# Reading a Binder Interface One Mutation at a Time

The target is an MmcQ/YjbR family DNA-binding protein from Bacteria.

Target sequence: MTADDFRDLLLDFEGVVEGAHMGHPDFRLQGRIFASLMADGLRANVKLAPEEQAAFVDEAPVTFTPAAGAWGRQGWTAIQLPAAKDSAVRGACVLAWQAALAAPPRKPPRRRTSSARR

Starting binder, a 94-residue minibinder: MKEEARKYFEELEELLERVIRGEFTDEDADKFKFSLMYLQDFLPGDPDFEELTDIALEMLEEIEDGTYEENYEDFQREVRMFRRLLREVRRRNQ

Here is the predicted structure of the unmutated complex.
Amino acid sequence: MTADDFRDLLLDFEGVVEGAHMGHPDFRLQGRIFASLMADGLRANVKLAPEEQAAFVDEAPVTFTPAAGAWGRQGWTAIQLPAAKDSAVRGACVLAWQAALAAPPRKPPRRRTSSARR
Amino acid sequence: MKEEARKYFEELEELLERVIRGEFTDEDADKFKFSLMYLQDFLPGDPDFEELTDIALEMLEEIEDGTYEENYEDFQREVRMFRRLLREVRRRNQ
């Protein structure tokens, strides 16, 4: 799968819009980034529930790897697009999109008129 | 260090200034997370990168929850600790 194939796949999901940061495309649902592309055009990132991440990593550890550090522990998962079967990437993207739909709304910031904030 | 790595370090410093000034938005939180995530390509095997992500996650969760205001002194210590470690990593990888 190419980076363009990945982009087309993500944009076919309901409510998904493309953004960018520092030249990296990202894919957002309800204002939250749940997937992105690395600048090399060879790797993608998707946020999976940790149990789903573990399943993909276990089945195809060359293709699916946890992101570094705390990001990986939250479910951020790197995909090696050239090595990946299209069906596996599609399955991961469906689950990432479903996880993004299920995410709780962002809480409004709690504000005080204390000097510590201003 | 590649010119692209410099851009990520500078972006993170700018975002930390917004944290310090109390001007940090939800969009800034995503920028912070992904600037750090993308920076890892330029830091192969750096021993402190995982700690950077641990501190970053804690900071971002406290901002998202609004709990940073209830423990503001501790939050400010986290911000200073992150900045200090970030600058050490940058210096090490120049």
């Amino acid at each position: 799968m190419t980076a363009d194939d990945f982009r087309d796949l993500l944009l076919d999901f309901e409510g998904v819009v493309e953004g960018a940061h520092m030249g990296h495309p990202d894919f957002r649902l309800q204002g939250r980034i749940f997937a992105s592309l690395m600048a090399d055009g060879l790797r993608a990132n998707v946020k999976l529930a940790p149990e789903e991440q573990a399943a993909f990593v276990d089945e195809a550890p060359v293709t699916f790897t946890p992101a570094a550090g705390a990001w990986g522990r939250q479910g951020w998962t790197a995909i090696q697009l050239p090595a990946a079967k299209d069906s596996a990437v599609r399955g991961a993207c469906v689950l990432a999109w479903q996880a993004a739909l299920a995410a709780p709304p962002r809480k409004p910031p709690r504000r005080r008129t204390s000097s510590a904030r201003r | 260090m590649k010119e692209e790595a410099r851009k990520y370090f500078e972006e993170l410093e700018e975002l930390l200034e917004r944290v310090i000034r109390g001007e940090f938005t939800d969009e800034d939180a995503d920028k912070f997370k992904f600037s750090l995530m993308y920076l890892q390509d330029f830091l192969p095997g750096d021993p402190d990168f995982e700690e950077l992500t641990d501190i970053a996650l804690e900071m971002l969760e406290e901002i998202e929850d609004g709990t940073y205001e209830e423990n503001y002194e501790d939050f400010q210590r986290e911000v200073r600790m992150f900045r200090r470690l970030l600058r050490e990593v940058r210096r090490r990888n120049q």

Every structure and every binding effect described here was computed, not measured in a lab.

## E11S/Y38F/E69N/Y72N

What direction does binding take when the starting design receives E11S/Y38F/E69N/Y72N?

Result: Sharply downward, by prediction. On helix 2, binder Y38 packs on target H24 and M38 and hydrogen-bonds to S36; F38 keeps the packing but has no hydroxyl for that bond. On helix 1, S11 still reaches M22 but no longer H21. These losses may contribute, though four mutations arrive together. Positions 69 and 72 have little or no contact either way. The starting design remains the incumbent.

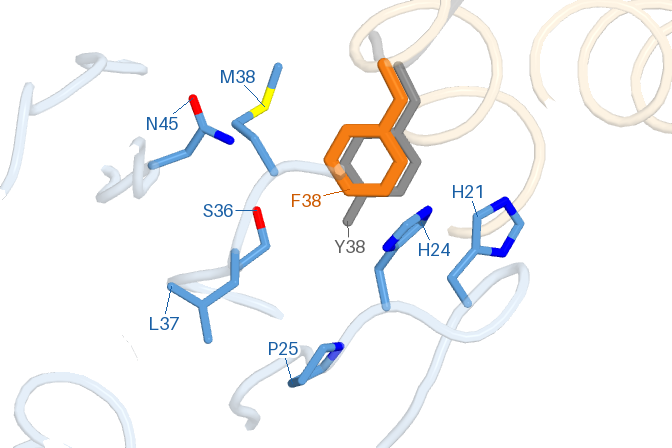
Y38F with target residues H24, M38 and S36 among those drawn; the old side chain is gray, the new one orange and the target blue. These views use one predicted model apiece and draw its polar contacts as dashes; the text follows the consensus of the predictions, so the two can differ.

## L36G

Should L36G be a priority when choosing which binders to make?

Result: No, deprioritize it; predicted binding falls a long way. L36 sits on helix 2 and only grazes target W71, as does G36. The likelier problem is the glycine itself, which removes a greasy side chain and tends to loosen a helix. Nearby, binder F49 shifts from A68 to W71, and A56 loses its packing on W71. The incumbent stays unchanged.

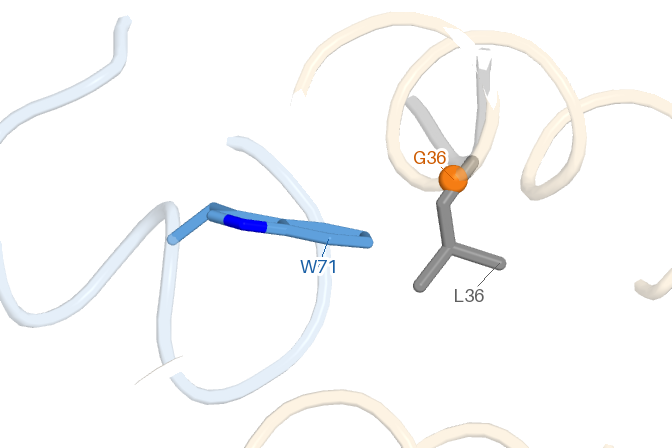
L36G beside target W71.

## M37I

Does M37I cost anything in binding to the target?

Result: No, the model expects a gain. On helix 2, M37 packs on target W71 and W76, while I37 keeps only W71. Its neighbors make up the difference: binder K33 now packs on W76, F34 reaches S36, and D30 hydrogen-bonds to the backbone of I33. A plausible reading is that the branched isoleucine suits this greasy patch while the surrounding helix settles closer. I37 is carried forward in the new incumbent.

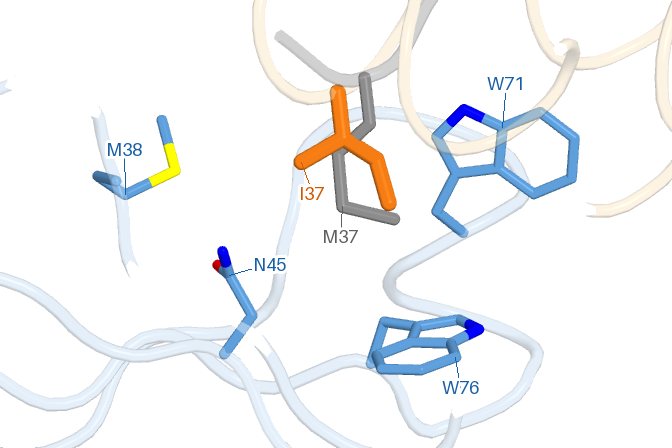
M37I near target residues W71, W76, M38 and N45.

## E64F

Helps, hurts or neutral: how does E64F rate?

Result: Hurts, according to the prediction. Near the end of helix 3, E64 forms a salt bridge with target R32. F64 gives that up and packs on R106, P108 and P109 instead. The mutation swaps a charge pair for aromatic packing, and the contacts alone don't settle why the trade comes out behind. E64 stays in the incumbent.

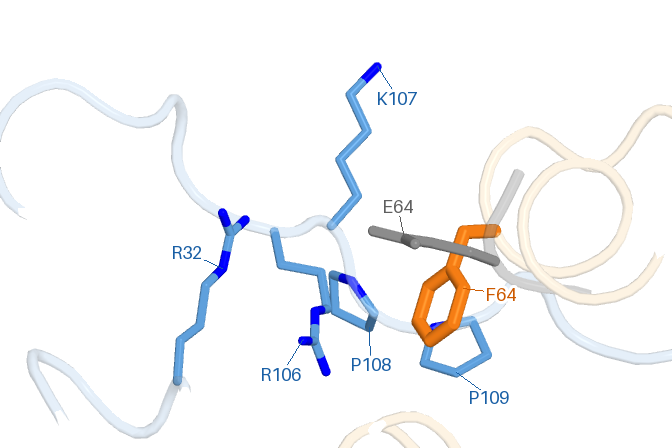
E64F with target residues R32, R106, K107, P108 and P109.

## D26I/F49M/L60F/E61K

Is the D26I/F49M/L60F/E61K variant likely to gain or lose affinity?

Result: Likely to lose affinity, and by a large margin. At the start of helix 2, I26 spreads over target R106, K107, P108 and P109, where D26 packs on R106 alone. Helix 3 fares differently: M49 loses the packing F49 had on A68, and positions 60 and 61 lose their light touches on W71 and Q74. The added packing at one end may not repay the losses at the other, but no single mutation can be blamed. The incumbent holds.

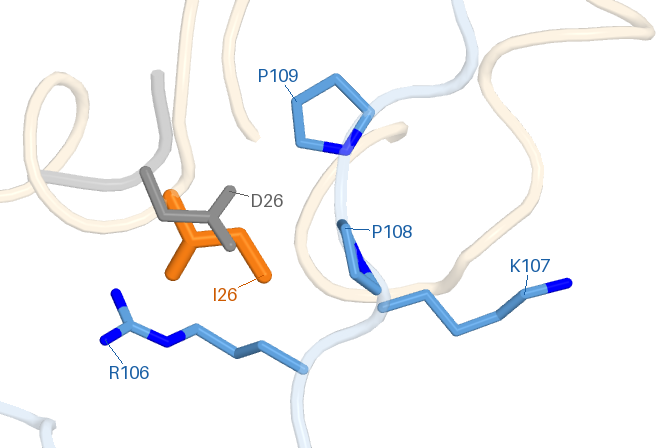
D26I facing target residues R106, K107, P108 and P109.

## Y8T/D41Y/D54R/T67Y

Does Y8T/D41Y/D54R/T67Y improve binding to the target?

Result: No, predicted binding becomes much worse. The model can't place this variant reliably, so its new contacts can't be read. In the incumbent, Y8 packs on target M22 and hydrogen-bonds to H24, D41 pairs with R43, and D54 pairs with R73. Putting a positive arginine at position 54, opposite another arginine, is a plausible contributor, but the mutations aren't separated. None is kept.

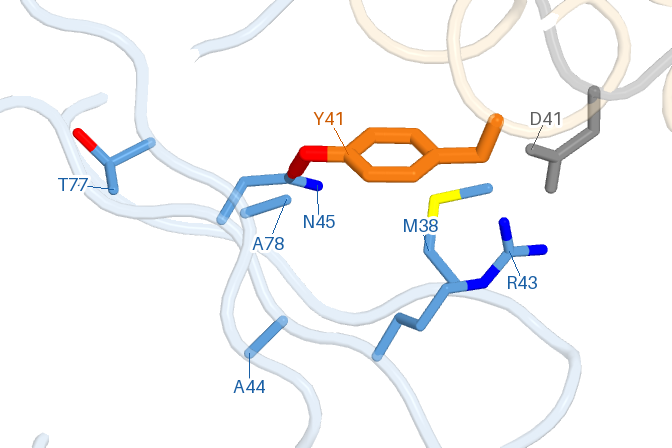
D41Y near target residues R43, M38, A44, N45, T77 and A78.

## K31Y/K33M/E61K/Y72V

Which way does binding move with K31Y/K33M/E61K/Y72V?

Result: Upward, by prediction. On helix 2, K31 packs on target H21; Y31 keeps that contact, adds I33 and hydrogen-bonds to R28. M33 retains K33's packing on W71 and W76 while removing a positive charge that sat close to K47. Both changes look favorable, though the group gives no individual credit. K61 still only brushes Q74, and position 72 touches nothing. All four mutations join I37 in the new incumbent.

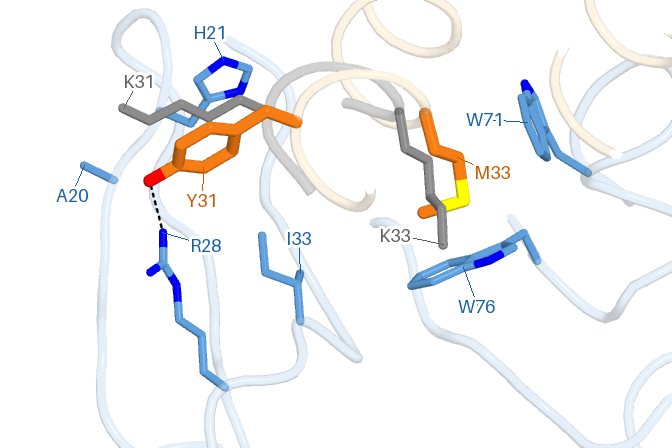
K33M and K31Y with target residues W71, W76, H21, I33 and R28 among those drawn.

## Y8L/D26V/D30Q/M33Q

Should Y8L/D26V/D30Q/M33Q go to the front of the queue?

Result: No, deprioritize it; a large drop in binding is predicted. L8 keeps M22 but loses Y8's packing and hydrogen bond with target H24. V26 has only faint contacts around R106. Q30 still bonds to the backbone of I33 but, being uncharged, can't form D30's salt bridge with R106. Q33 continues to pack on W71 and W76, though a polar side chain is probably less at home there. The incumbent is unchanged.

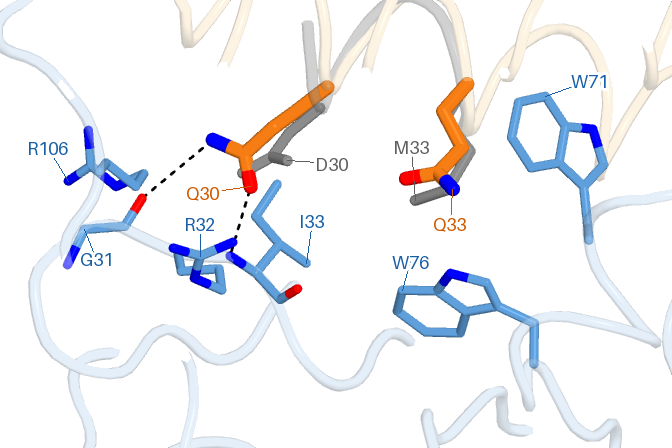
D30Q and M33Q with target residues R106, I33, G31, R32, W71 and W76.

## L57V

Does L57V cost us anything in binding?

Result: Yes, some binding is expected to be lost. L57, on helix 3, packs on target A70, W71 and Q74. V57 touches the same three residues, but binder T53 loses its packing on A70. Valine is smaller than leucine, so it probably fills this spot less completely. With only one mutation made, the loss belongs to this swap, and L57 stays.

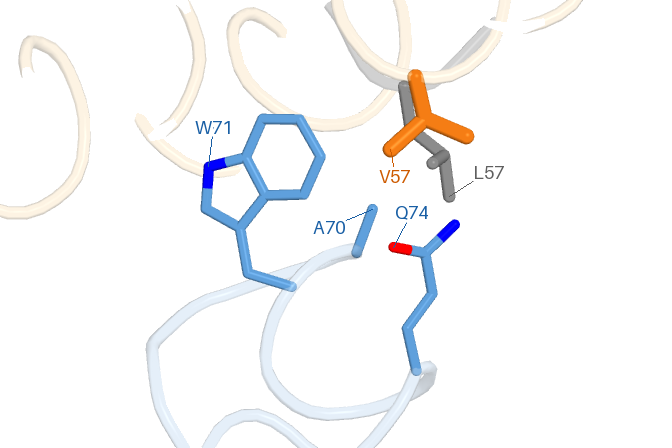
L57V against target residues A70, W71 and Q74.

## K7R/F24Y/T53S/E64F

How does K7R/F24Y/T53S/E64F rate: helps, hurts or neutral?

Result: Hurts, with a large predicted loss. R7 still packs on target M22 but drops K7's hydrogen bond to its backbone. S53 preserves T53's contacts with A70 and W71, Y24 gains faint touches, and F64 packs on R106. Elsewhere, binder D26 loses its contacts with R106 and E50 loses its packing on G69. Those losses hardly seem enough to explain so large a fall. The incumbent stands.

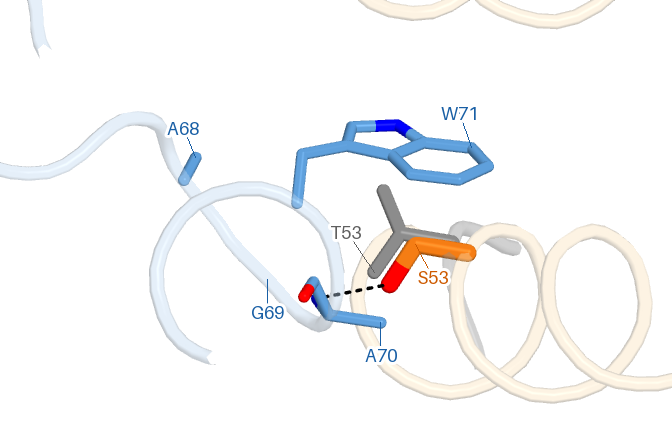
T53S beside target residues A70, W71, A68 and G69.

## D26E/L36I/E64W/G66D

Is D26E/L36I/E64W/G66D likely to gain or lose affinity for the target?

Result: Likely to lose affinity. Two new charge pairs appear, E26 with target R106 and D66 with K107, while I36 keeps L36's packing on W71. Yet the whole binder shifts in the model. K7 loses M22, E11 loses its hydrogen bond to H21, and D30 loses its bond to the backbone of I33. The new salt bridges may not compensate for that disruption, and the mutations can't be separated. None is carried forward.

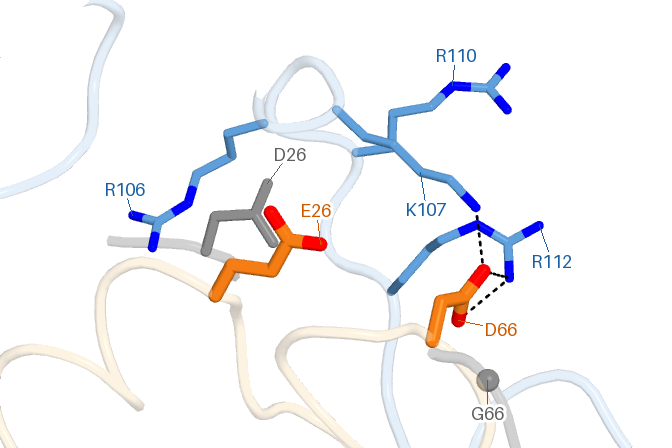
D26E and G66D with target residues R106, K107, R110 and R112.

## E64F, on the newer incumbent

Does E64F improve binding now that the background has changed?

Result: No, it's predicted to be roughly neutral. In this incumbent, E64 only brushes target R32, R106 and K107, so there is no salt bridge to give up. F64 packs on R106 and P109. The weaker starting contact may be why the swap costs little here. This also suggests that E64F alone doesn't account for the steep loss in the K7R/F24Y/T53S/E64F variant. E64 remains.

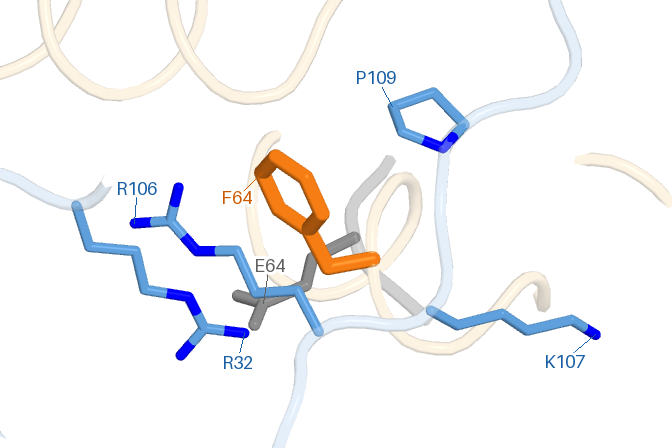
E64F with target residues R106, P109, R32 and K107.

## E23D/F24Y/D30K/E69Y

In which direction does E23D/F24Y/D30K/E69Y push binding?

Result: Strongly downward, by prediction. D30 forms a salt bridge with target R106; K30 places a positive charge close to that same arginine, so repulsion is a likely contributor. Y69 packs on R111 and R112 but loses E69's salt bridge with R110. Positions 23 and 24 have no steady contact before or after. With four mutations present, the blame stays shared, and the incumbent is retained.

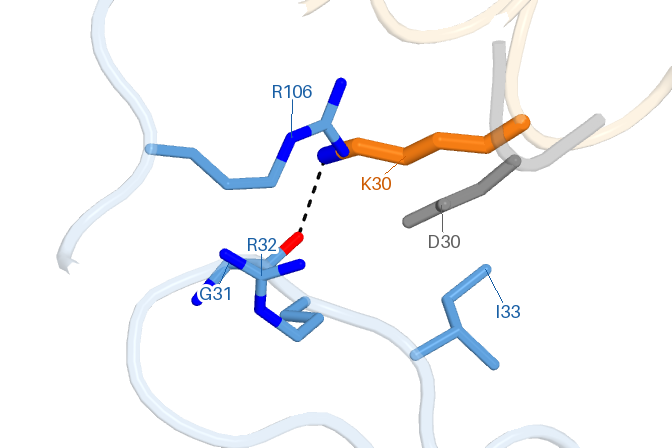
D30K near target residues R106, I33, G31 and R32.

## D26N/D30E/F34M/F49H

Should I prioritize D26N/D30E/F34M/F49H when choosing binders to make?

Result: Yes, prioritize it; predicted binding rises. N26 packs on target R106 and P109 and hydrogen-bonds to the backbone of K107. E30 keeps the salt bridge with R106 and the bond to the backbone of I33, while also packing on R32. M34 retains I33 and W76 but loses S36, and H49 only skims A68. The longer acidic side chain at position 30 may help, though the gain belongs to the group. All four mutations enter the new incumbent.

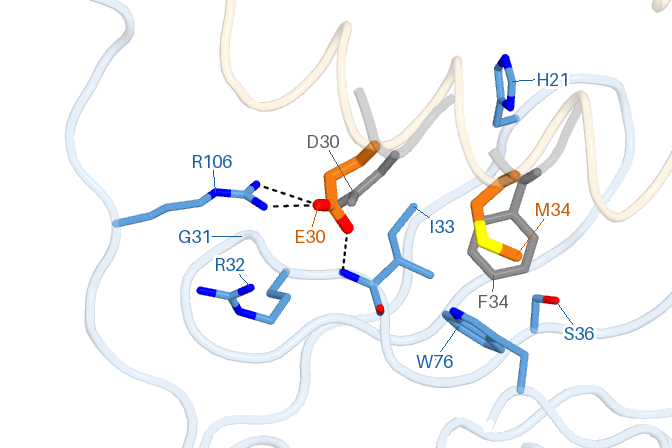
D30E and F34M with target residues R106, R32, I33, W76 and S36 among those drawn.

## N26D/D41P/T67V/Y68D

Does N26D/D41P/T67V/Y68D cost us binding?

Result: No clear cost; binding is predicted to hold. D26 trades N26's hydrogen bond to the backbone of K107 for a salt bridge with R106. P41 loses D41's charge pair with R43 but packs on M38 and R43. D68 loses Y68's bond to the backbone of R110, and position 67 stays out of contact. Gains and losses may roughly cancel. The incumbent is kept.

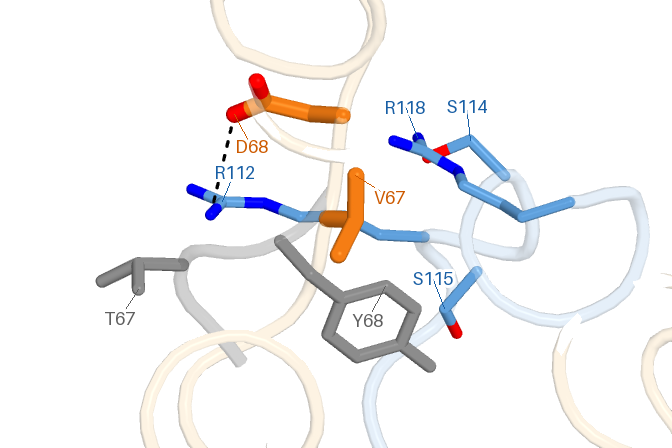
Y68D and T67V near target residues R112, S114, S115 and R118, with the old binder laid onto the new pose.

## K7R

Rate K7R: helps, hurts or neutral?

Result: Neutral, as far as the model can tell. On helix 1, K7 packs on target M22 and hydrogen-bonds to its backbone. R7 retains only a light touch there. Both side chains are positively charged, and this edge contact probably contributes little overall. K7 stays in the incumbent.

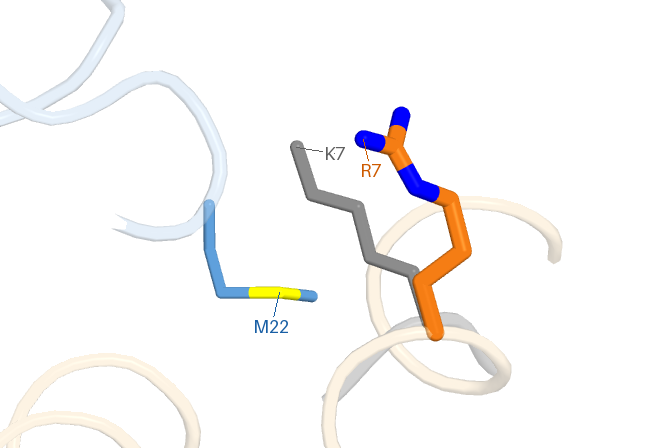
K7R beside target M22.

## R21Y/M33V/Y38G/L60M

Is the R21Y/M33V/Y38G/L60M variant likely to gain or lose affinity?

Result: Likely to lose affinity. G38 has no side chain to replace Y38's packing on target H24, S36 and M38 or its hydrogen bond to S36. V33 still packs on W71 and W76, M60 only lightly touches W71, and position 21 makes no contact. The emptied space at position 38 is a likely contributor, though not an isolated one. The incumbent holds.

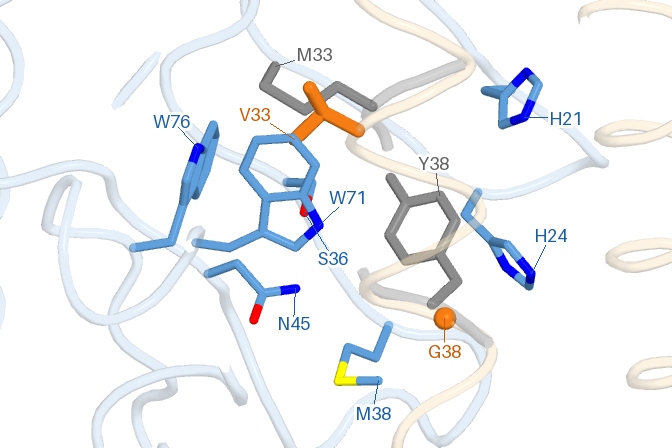
Y38G and M33V with target residues H24, S36, M38, W71 and W76 among those drawn.

## E64F, on the current incumbent

Does E64F improve binding in this background?

Result: No, it's again predicted to be roughly neutral. This time E64 does form a salt bridge with target R32 and packs on R106. F64 loses the charge pair, keeps R106, and gains a backbone-to-backbone hydrogen bond with K107. Binder E69 also regains its salt bridge with R110. These gains may offset the loss, and E64 is retained.

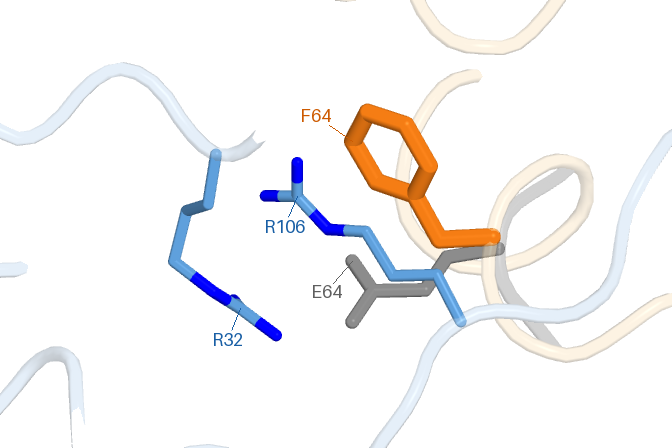
E64F near target residues R32 and R106.

## G22D/D41L/E50Q/E64Y

Where does G22D/D41L/E50Q/E64Y take binding?

Result: Downward, by prediction. D22 gains contacts with target R111 and R112, and Y64 packs on R106, P108 and P109. In exchange, three salt bridges disappear: D41 with R43, E50 with R73 and E64 with R32. Losing three negative charges opposite arginines is a plausible reason for the decline, though their separate shares are unknown. The incumbent is unchanged.

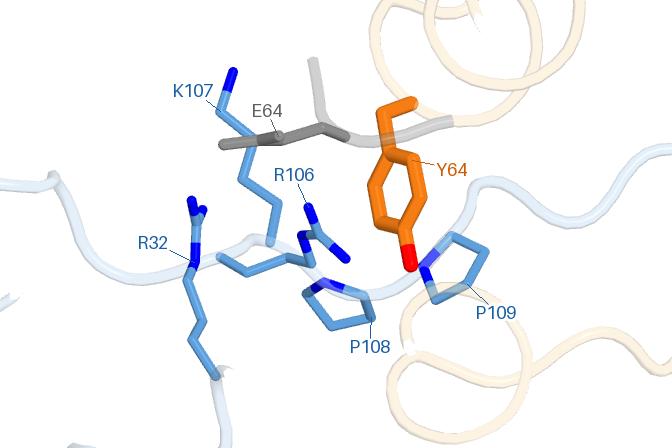
E64Y with target residues R32, R106, K107, P108 and P109.

## The design that remains

The overall best carries M37I, K31Y/K33M/E61K/Y72V and D26N/D30E/F34M/F49H. It is predicted to bind far better than the starting design.

Final binder: MKEEARKYFEELEELLERVIRGEFTNEDAEYFMMSLIYLQDFLPGDPDHEELTDIALEMLKEIEDGTYEENVEDFQREVRMFRRLLREVRRRNQ

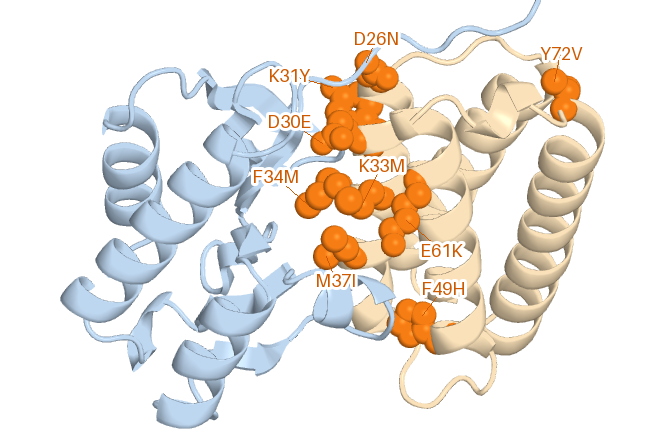
The whole final complex, with the target pale blue, the binder pale orange and the side chains that differ from the start shown as orange spheres.

## What this target wants from a binder

The predictions favor a greasy face on helix 2 against target W71, W76 and I33. In the final design, M33, M34, L36 and I37 provide it. Avoid glycine at position 36, where the large loss comes from that mutation alone. On helix 3, L57 earns its place against A70, W71 and Q74; even shortening it to valine is predicted to cost binding.

Around that core, the target is rich in arginine, which favors negative charge in the right places. Position 30 is best kept acidic, facing R106: glutamate appears in a winning group, while glutamine and lysine appear in groups that lose heavily. D41, E50 and D54 pair with R43 and R73, and removing several such charges together looks risky. Position 64 is more forgiving, since phenylalanine hurts in one background but is neutral in two later ones.

Tyrosines suit the edge near H21, H24, R28 and S36, where Y8, Y31 and Y38 combine packing with hydrogen bonds. Replacements at 8 and 38 appear only in losing groups, so keeping them is sensible but not proven. Position 26 accepts asparagine, and perhaps aspartate, beside R106 and K107. K7 tolerates arginine. The broader lesson is to protect the greasy center and matched charges first, and not to assume that a new contact repays a lost one.